The target was a 1,4-alpha-glucan branching protein from Psychromonas, or possibly a single domain of it. The site on it combined the surface of several strands with neighbouring loops, where a tryptophan, a leucine and two methionines lay among acidic and other polar side chains. The binder was a nanobody (VHH) of 116 residues.

Target sequence: MSIKKQYLKSKPEVKITFEIESKDAADADSISLLSEHNDWQTIEFKKLKSGKFKVAFNVSTATCEGFQYIFQVTNSTGEQSMLLPTGADNYVDNGMNDGGQNAVLKIA

Starting nanobody: QLQLVESGGGLVQAGGSLRLSCTASGSISQGGWFRQGPGKEREFVAYIYLYSDYTYYADSVKGRFTISRDNAKNTLYLQMNSLKSEDTAVYYCAARAIGGRGEFVWGKGTRVTVSS

Structure prediction before any mutation:
């Protein structure tokens, strides 16, 4: 699992890239990002020929100090589950009083 | 400021059905239902991410309860079938607002009583 932050010189933005191997994603057939930065709308990871999954997007450094996120994984039988991503800057209670957490990425 | 209003509670016989509604004053990104039975702590029931297909249920209600949404009406629903006396509780809606800080907002609850 890798997280890359690329701060732009010409505008107050950072390009965020998540990359995860299938073996670290419960052998998922597909992965989607659910994230506070876009009001929890799904962004599907692209599955690469290598078997890695990758997603990239920009976040405003002027208006965003950080955001919560989690991965939704779908297995080969179509069953869906949530995966707590590794390598986050922090982890917080997801607010459901079920013991679950969300990952947090720091931006500014 | 986001406000949530639950409705649809009432008295029902065991084996019966009820449908709860939670209407939000604005757009929400995710939300769910929680309940508190007499003398018990509030417990999770069901949750939905409004912009994905993902739903999640407590083991005690799987197969009997269904959470759904109508995004145009800013409304969550809980269809409760095959009701049991242990489902007697005050049911609370909670949701995260679009454009907010990501904190949950809670409704005031609606009472469900399941009689034998």
């Amino acid at each position: 699992m890798s997280i890359k932050k690329q701060y732009l010189k010409s505008k107050p933005e950072v390009k965020i890239t998540f990359e995860i191997e299938s073996k670290d994603a419960a052998d998922a057939d597909s992965i989607s990002l659910l994230s506070e930065h876009n009001d929890w709308q799904t962004i599907e990871f692209k599955k690469l020929k290598s078997g890695k999954f990758k997603v990239a997007f920009n976040v405003s450094t002027a208006t965003c100090e950080g955001f919560q996120y989690i991965f939704q994984v779908t297995n080969s039988t179509g069953e869906q589950s949530m995966l707590l991503p590794t390598g986050a800057d922090n982890y917080v209670d997801n607010g459901m009083n079920d013991g679950g957490q969300n990952a947090v990425l720091k931006i500014a | 400021q986001l406000q949530l209003v639950e409705s649809g509670g009432g008295l029902v016989q065991a084996g019966g059905s009820l449908r709860l509604s939670c209407t939000a004053s604005g757009s929400i990104s995710q939300g769910g239902w929680f309940r508190q039975g007499p003398g018990k702590e509030r417990e999770f029931v069901a949750y939905i991410y409004l912009y994905s297909d993902y739903t999640y249920y407590a083991d005690s209600v799987k197969g009997r309860f269904t959470i759904s949404r109508d995004n145009a009406k800013n409304t969550l629903y809980l269809q409760m079938n095959s009701l049991k006396s242990e489902d007697t509780a005050v049911y609370y809606c909670a949701a995260r607002a679009i454009g907010g800080r990501g904190e949950f907002v809670w409704g005031k609850g609606t009472r469900v009583t399941v009689s034998s």

Residues are numbered sequentially along each chain, not by an antibody scheme. Every structure and every shift in binding described here came from computation, and none was checked by experiment.

In the starting model, the binder's S29, Q30, Y51, I98 and G99 met the target loop from D39 to Q41. Binder F34, Y47 and F104 gathered around target M96 in a second loop, while binder Y49, S52 and Y54 rested on the strands. Each candidate was made from the baseline, meaning the best design up to that point, and was judged against it.

The first candidate combined R96K with G102N and was predicted to bind more tightly. Binder R96 had hydrogen-bonded to the backbone of target N94, whereas the lysine found no lasting partner, and a backbone hydrogen bond between binder R42 and target N97 also disappeared. In return, the new asparagine packed against target E36, which the glycine had only grazed. That packing may have outweighed the lost bonds, though the two swaps could not be judged separately. Both entered the baseline.

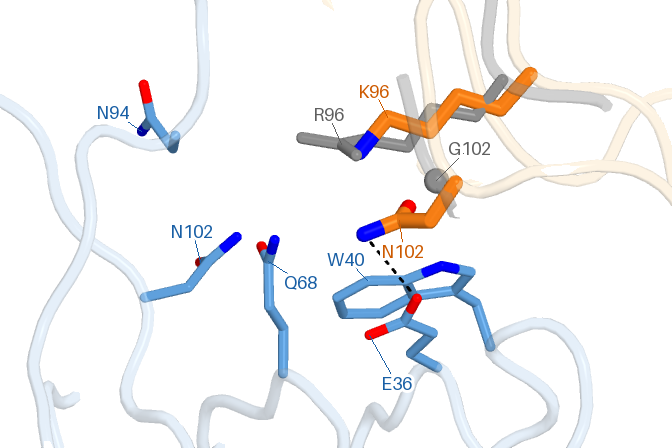
G102N and R96K are shown near target E36, W40, Q68 and N94, with old side chains in gray, new ones in orange and target residues in blue. The close-ups each come from a single predicted structure, whose polar contacts are dashed; the text goes by what most predictions agree on, which may be fewer bonds.

Next came I98V with N102H, which gave a predicted gain. Valine lay against target D39 as isoleucine had, and histidine took over the asparagine's contact with target E36. A shorter branched side chain and a flat ring may have fitted this acidic loop better, but the unchanged partners offered no clear explanation. Both swaps were kept.

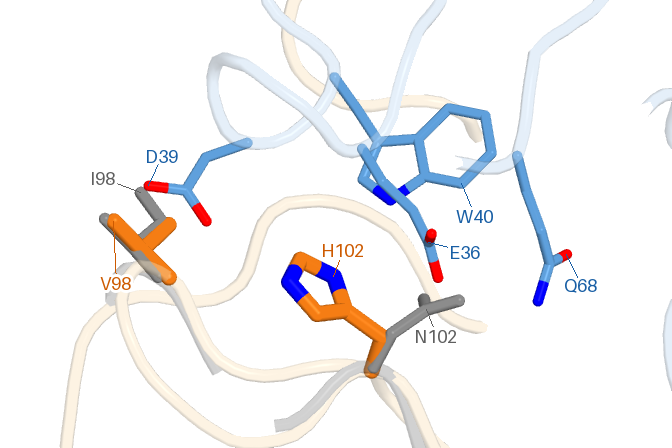
N102H and I98V appear beside target E36, D39, W40 and Q68.

Y51G and H102G together were predicted to weaken binding. Binder Y51 had covered target W40 and Q41, which glycine scarcely reached. At binder position 102, packing on target E36 gave way to a backbone hydrogen bond, and the adjacent R101 picked up contacts with target E36 and the backbone of G66. These additions apparently did not repay the removal of two rings, perhaps partly because glycine makes a loop more flexible and costlier to hold in place. The baseline stood.

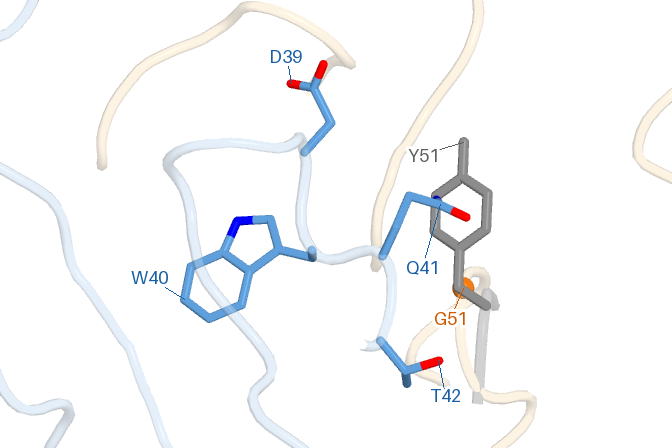
Y51G is drawn with target D39, W40, Q41 and T42.

The single swap S52L brought a large predicted loss. The serine had hydrogen-bonded to Q72 on a target strand, and with leucine there the nanobody could not be placed reliably. Leucine has no hydroxyl and needs much more room, so crowding was a plausible cause, although no trustworthy contacts were available to show it. Serine stayed.

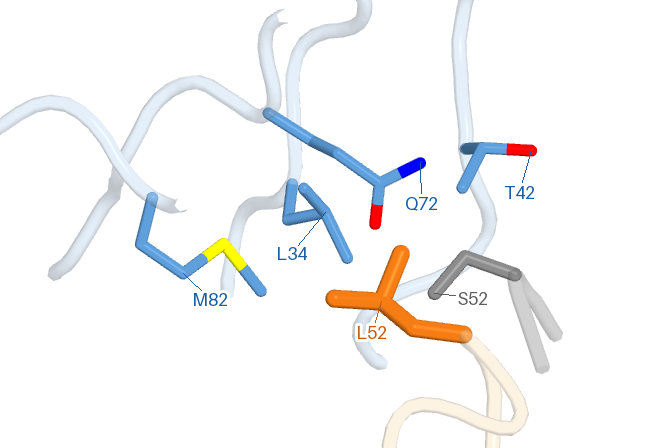
S52L is shown among target L34, T42, Q72 and M82.

A candidate carrying Y47R and Y56F was predicted to bind much more weakly. The arginine still touched target M96 and formed a salt bridge with target D98. Binder Y56, however, had packed on that methionine and hydrogen-bonded to that aspartate, while phenylalanine, lacking the hydroxyl, only brushed the aspartate. Elsewhere, binder F44 shifted from target M96 to D98, binder F104 gained contact with M96, and binder H102 left target E36. The new charge pair evidently did not make up for the other changes, and neither swap was kept.

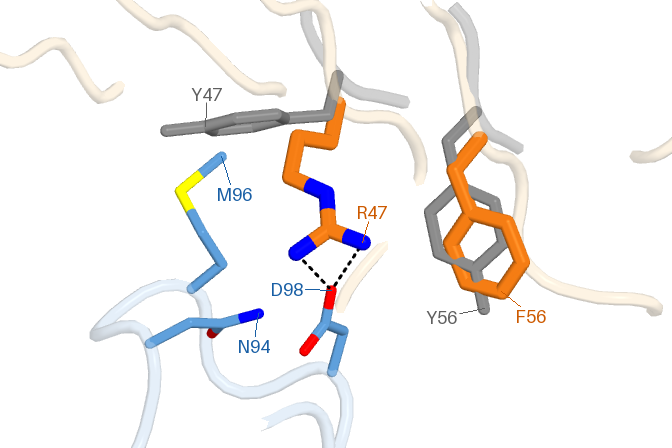
Y47R and Y56F are drawn beside target N94, M96 and D98.

Pairing S52Y with Y54V produced a large predicted loss. In the baseline, the serine bonded to target Q72, and binder Y54 spread across target Q72, Q80, S81 and M82. The candidate added bulk at the small position and removed it from the large one, and no dependable complex emerged. Either swap could have been responsible, and both were dropped.

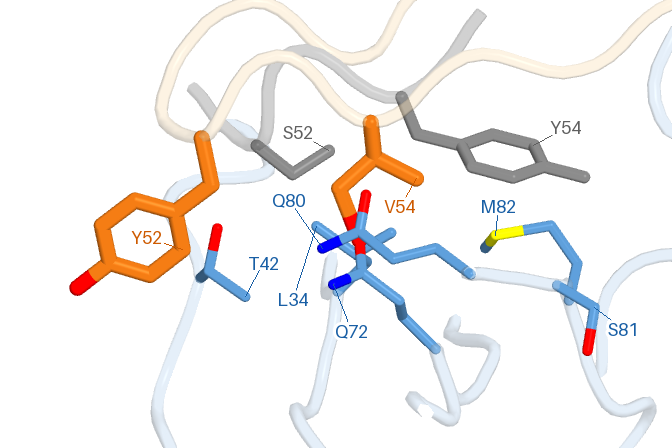
S52Y and Y54V appear with target L34, T42, Q72, Q80, S81 and M82.

With S52A alone, the nanobody was predicted to bind more tightly. The hydrogen bond to target Q72 vanished, and the alanine's methyl group settled against target L34. A hydroxyl must give up water to bond within an interface, so its net benefit can be small. Taken with the leucine result, this suggested a spot suited to a nonpolar side chain only if it was very small. A52 joined the baseline.

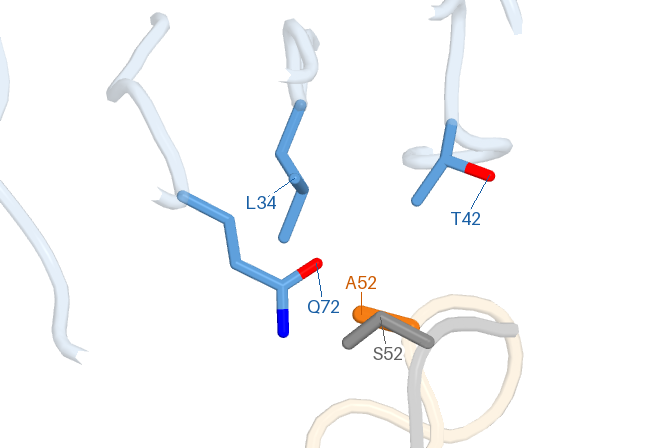
S52A is shown next to target L34, T42 and Q72.

Restoring two starting residues through A52S and V98I led to a predicted loss. Serine traded the packing on target L34 for its old bond to Q72, isoleucine touched target D39 just as valine had, and the backbone bond from binder R42 to target N97, present again in this baseline, was lost. The result agreed with the preceding comparison of serine and alanine, leaving the isoleucine's share uncertain. The baseline retained A52 and V98.

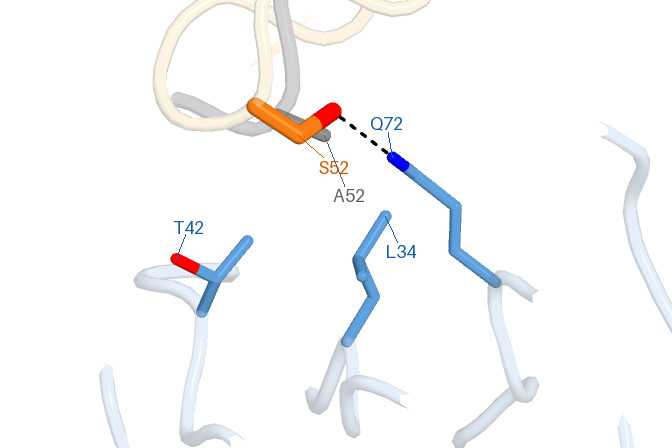
A52S is drawn with target L34, T42 and Q72.

The Y54K candidate was predicted to bind far more weakly. The tyrosine had lain across the target strand at Q80, S81 and M82, and the lysine version had no well-defined position on the target. As a lone swap, it pointed directly to the importance of binder Y54. A broad ring probably covered this stretch in a way that a thin, flexible, charged chain could not, and the tyrosine remained.

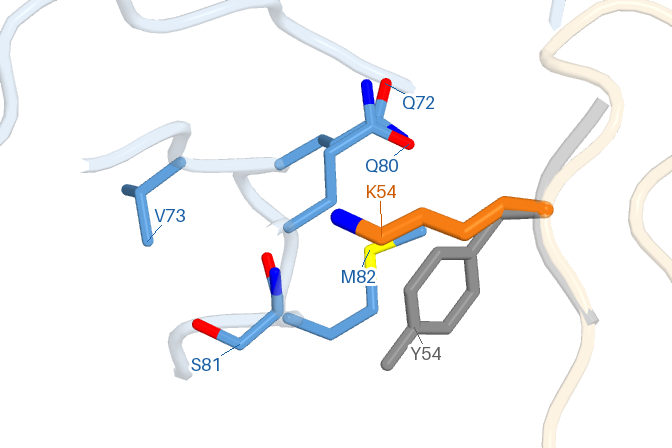
Y54K is laid onto the baseline's pose beside target Q72, V73, Q80, S81 and M82.

V98Y caused a steep predicted loss and was discarded. Valine had packed against target D39, but with tyrosine the binding arrangement became uncertain. Both valine and isoleucine had been accommodated at this binder position, so the likely preference was for a compact, branched side chain over a long aromatic one.

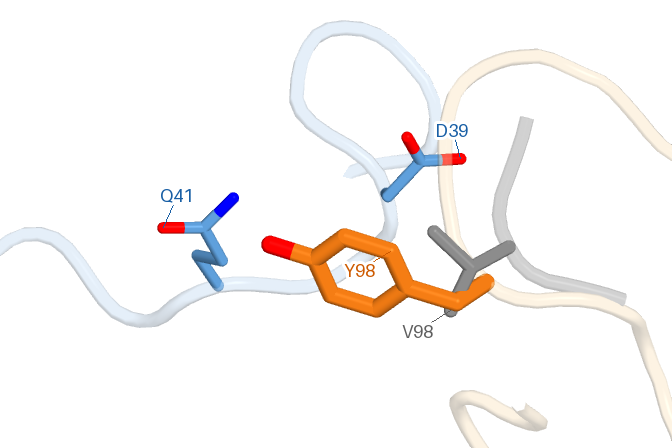
V98Y is superimposed on the baseline's pose near target D39 and Q41.

Combining K96Y with H102G made predicted binding much weaker. Binder K96 had only skimmed target W40 and Q68, while binder H102 had rested on target E36. No reliable placement was found for the candidate, so it was unclear whether the added tyrosine, the missing histidine or both were at fault. Both candidates containing H102G had now fared worse, but each carried a second swap. The baseline was unchanged.

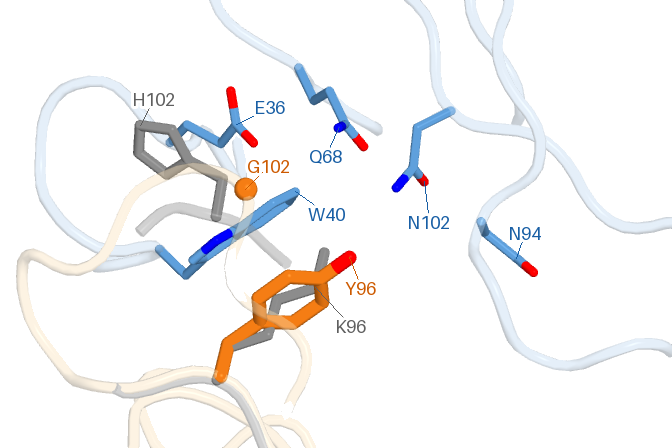
H102G and K96Y are laid onto the baseline's pose with target E36, W40, Q68 and N94.

The swap Y47L resulted in a large predicted loss. Leucine packed against target M96, as tyrosine had, so the contacts alone did not explain the outcome. One possibility was that methionine's polarizable sulfur was better served by an aromatic ring than by an aliphatic group. Keeping a contact did not necessarily preserve its quality, and the swap was rejected.

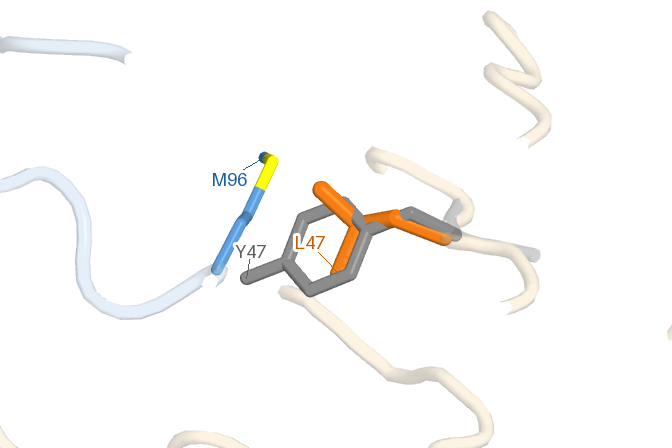
Y47L is shown beside target M96.

Y47R, this time by itself, was predicted to bind much more weakly. Arginine kept the tyrosine's contact with target M96, reached target N94 and made a salt bridge with target D98. Binder F44 and F104 also gained packing on target D98 and M96, respectively. This showed that the arginine could do harm without Y56F. Together with the leucine result, it suggested that the tyrosine's ring was worth more than a salt bridge, whose charges are costly to strip of water. Y47 stayed in the baseline.

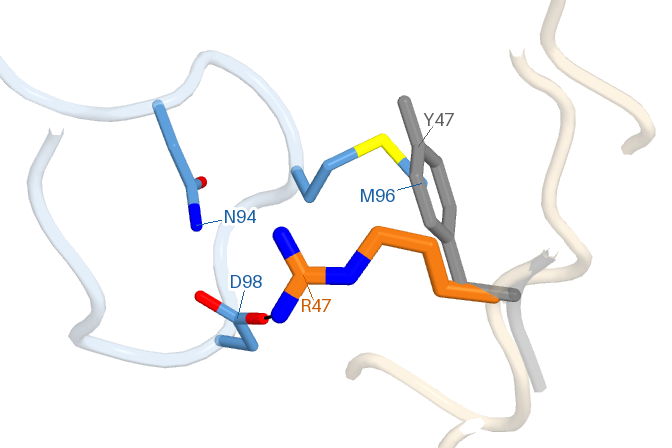
Y47R appears with target N94, M96 and D98.

For Q30Y, the outcome was a large predicted loss. The glutamine had packed on target W40, and tyrosine reached both W40 and M96. However, binder S29 and Y51 both lost their hold on the tryptophan, with S29 turning to target D39. The bulky ring may have won its own contact by displacing its neighbours, and it was not carried forward.

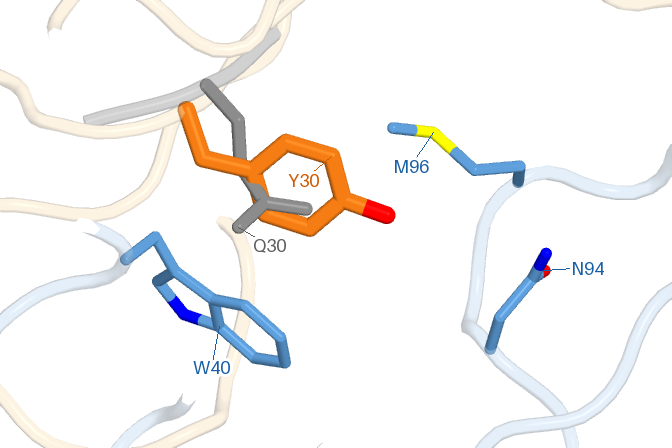
Q30Y is drawn among target W40, N94 and M96.

The candidate with Y49L and Y54T was predicted to bind far more weakly. Binder Y49 had covered target L34 and M82, and binder Y54 had covered target Q80 through M82, so the two rings shared a methionine. With both replaced by smaller side chains, the model gave no credible complex. The loss fitted the earlier sensitivity of position 54 but did not establish a separate role for position 49. Both tyrosines were retained.

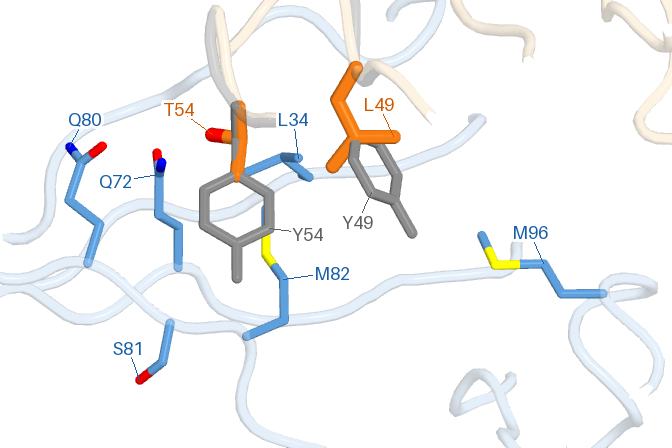
Y54T and Y49L are overlaid on the baseline's pose near target L34, Q72, Q80, S81, M82 and M96.

Q30I yielded a predicted gain. Isoleucine preserved the glutamine's packing on target W40 and extended it to target M96, linking the two loops. Tyrosine had reached the same pair, but this time no neighbouring contacts were lost. Instead, binder Y49 gained packing on W40, binder F44 packed on target D98, and binder Y47 hydrogen-bonded to that aspartate. A medium-sized hydrophobic group seemed to fill the space without crowding it, and I30 entered the baseline.

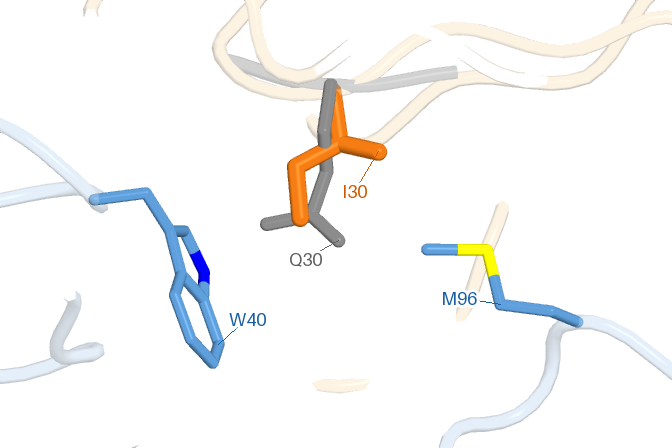
Q30I is shown with target W40 and M96.

I30F together with Y49V gave a large predicted loss. Binder I30 had spanned target W40 and M96, and binder Y49 by now touched target L34, W40, M82 and M96. The candidate could not be positioned with any certainty. Phenylalanine may have been too bulky, as tyrosine had seemed to be, and valine may have been too short to span the hydrophobic patch, but these effects could not be separated. Neither swap was adopted.

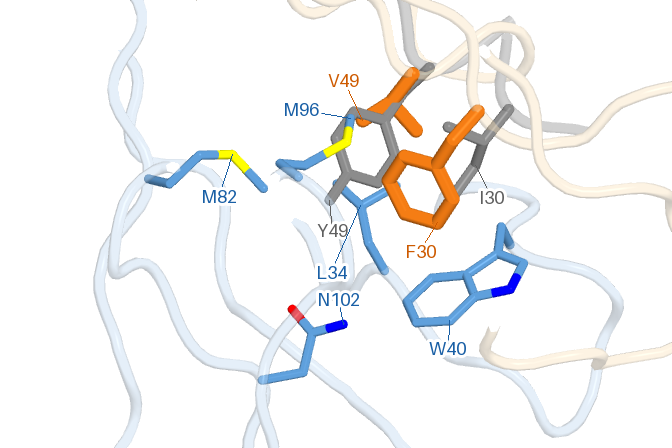
Y49V and I30F appear among target L34, W40, M82 and M96.

With Y54R and V98I, the nanobody was predicted to bind much more weakly. Binder Y54 had lain on target Q80, S81 and M82, and binder V98 on target D39, but the new complex was too uncertain to interpret. The arginine was the likelier cause, since isoleucine had fitted in earlier designs and another positive residue at position 54 had been damaging alone. The baseline stayed as it was.

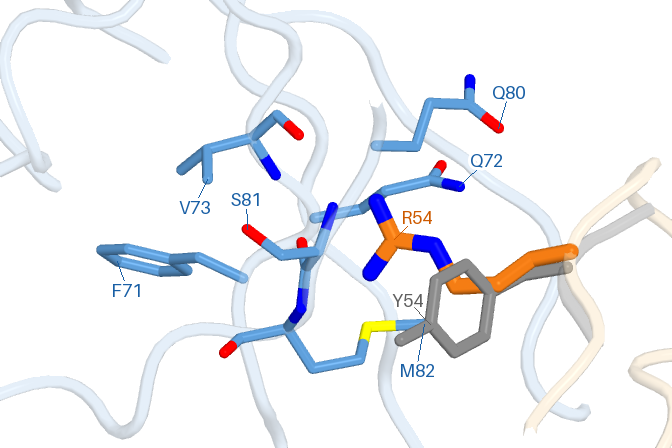
Y54R is laid onto the baseline's pose beside target F71, Q72, V73, Q80, S81 and M82.

The best design overall was therefore the baseline established by Q30I. It differed from the start by Q30I, S52A, R96K, I98V and G102H, had a confidently modelled interface, and was predicted to bind far more tightly than the starting nanobody.

Final nanobody: QLQLVESGGGLVQAGGSLRLSCTASGSISIGGWFRQGPGKEREFVAYIYLYADYTYYADSVKGRFTISRDNAKNTLYLQMNSLKSEDTAVYYCAAKAVGGRHEFVWGKGTRVTVSS

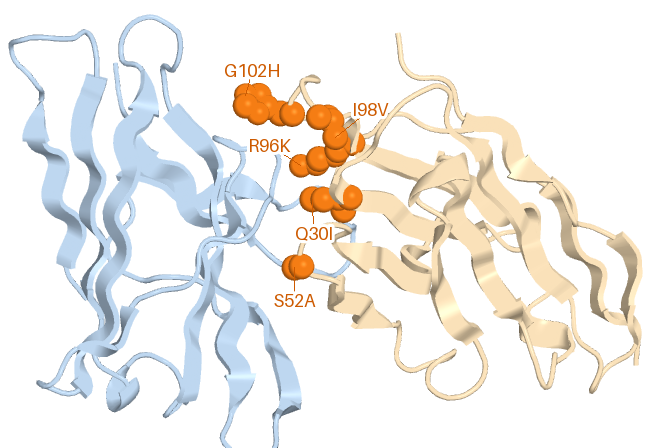
The whole final complex is shown with the target in pale blue, the binder in pale orange and the side chains that differ from the start as orange spheres.

The predictions favored a binder that closely covered the target's hydrophobic L34, W40, M82 and M96. Binder tyrosines carried much of that surface: Y47 against target M96 and D98, Y54 along target Q80 to M82, Y49 across the hydrophobic patch, and Y51 on target W40 and Q41. Single swaps supported keeping Y47 and Y54, whereas the evidence for Y49 and Y51 came only from pairs. Binder F34, F44 and F104 added packing around the target's M96 loop but were never varied.

Around these rings, the predictions favored careful sizing: a branched hydrophobic isoleucine at binder position 30, a tiny nonpolar alanine at 52, and a compact side chain such as valine at 98, beside the backbone bond from binder G99 to target D39. Histidine at binder position 102 packed on and hydrogen-bonded to target E36 in the final model, though its benefit, like that of binder K96, was never isolated. The changes to avoid were bulky side chains at binder position 52, aromatic rings at 30 or 98, and the loss of tyrosine at 47 or 54, even when the replacement offered a salt bridge.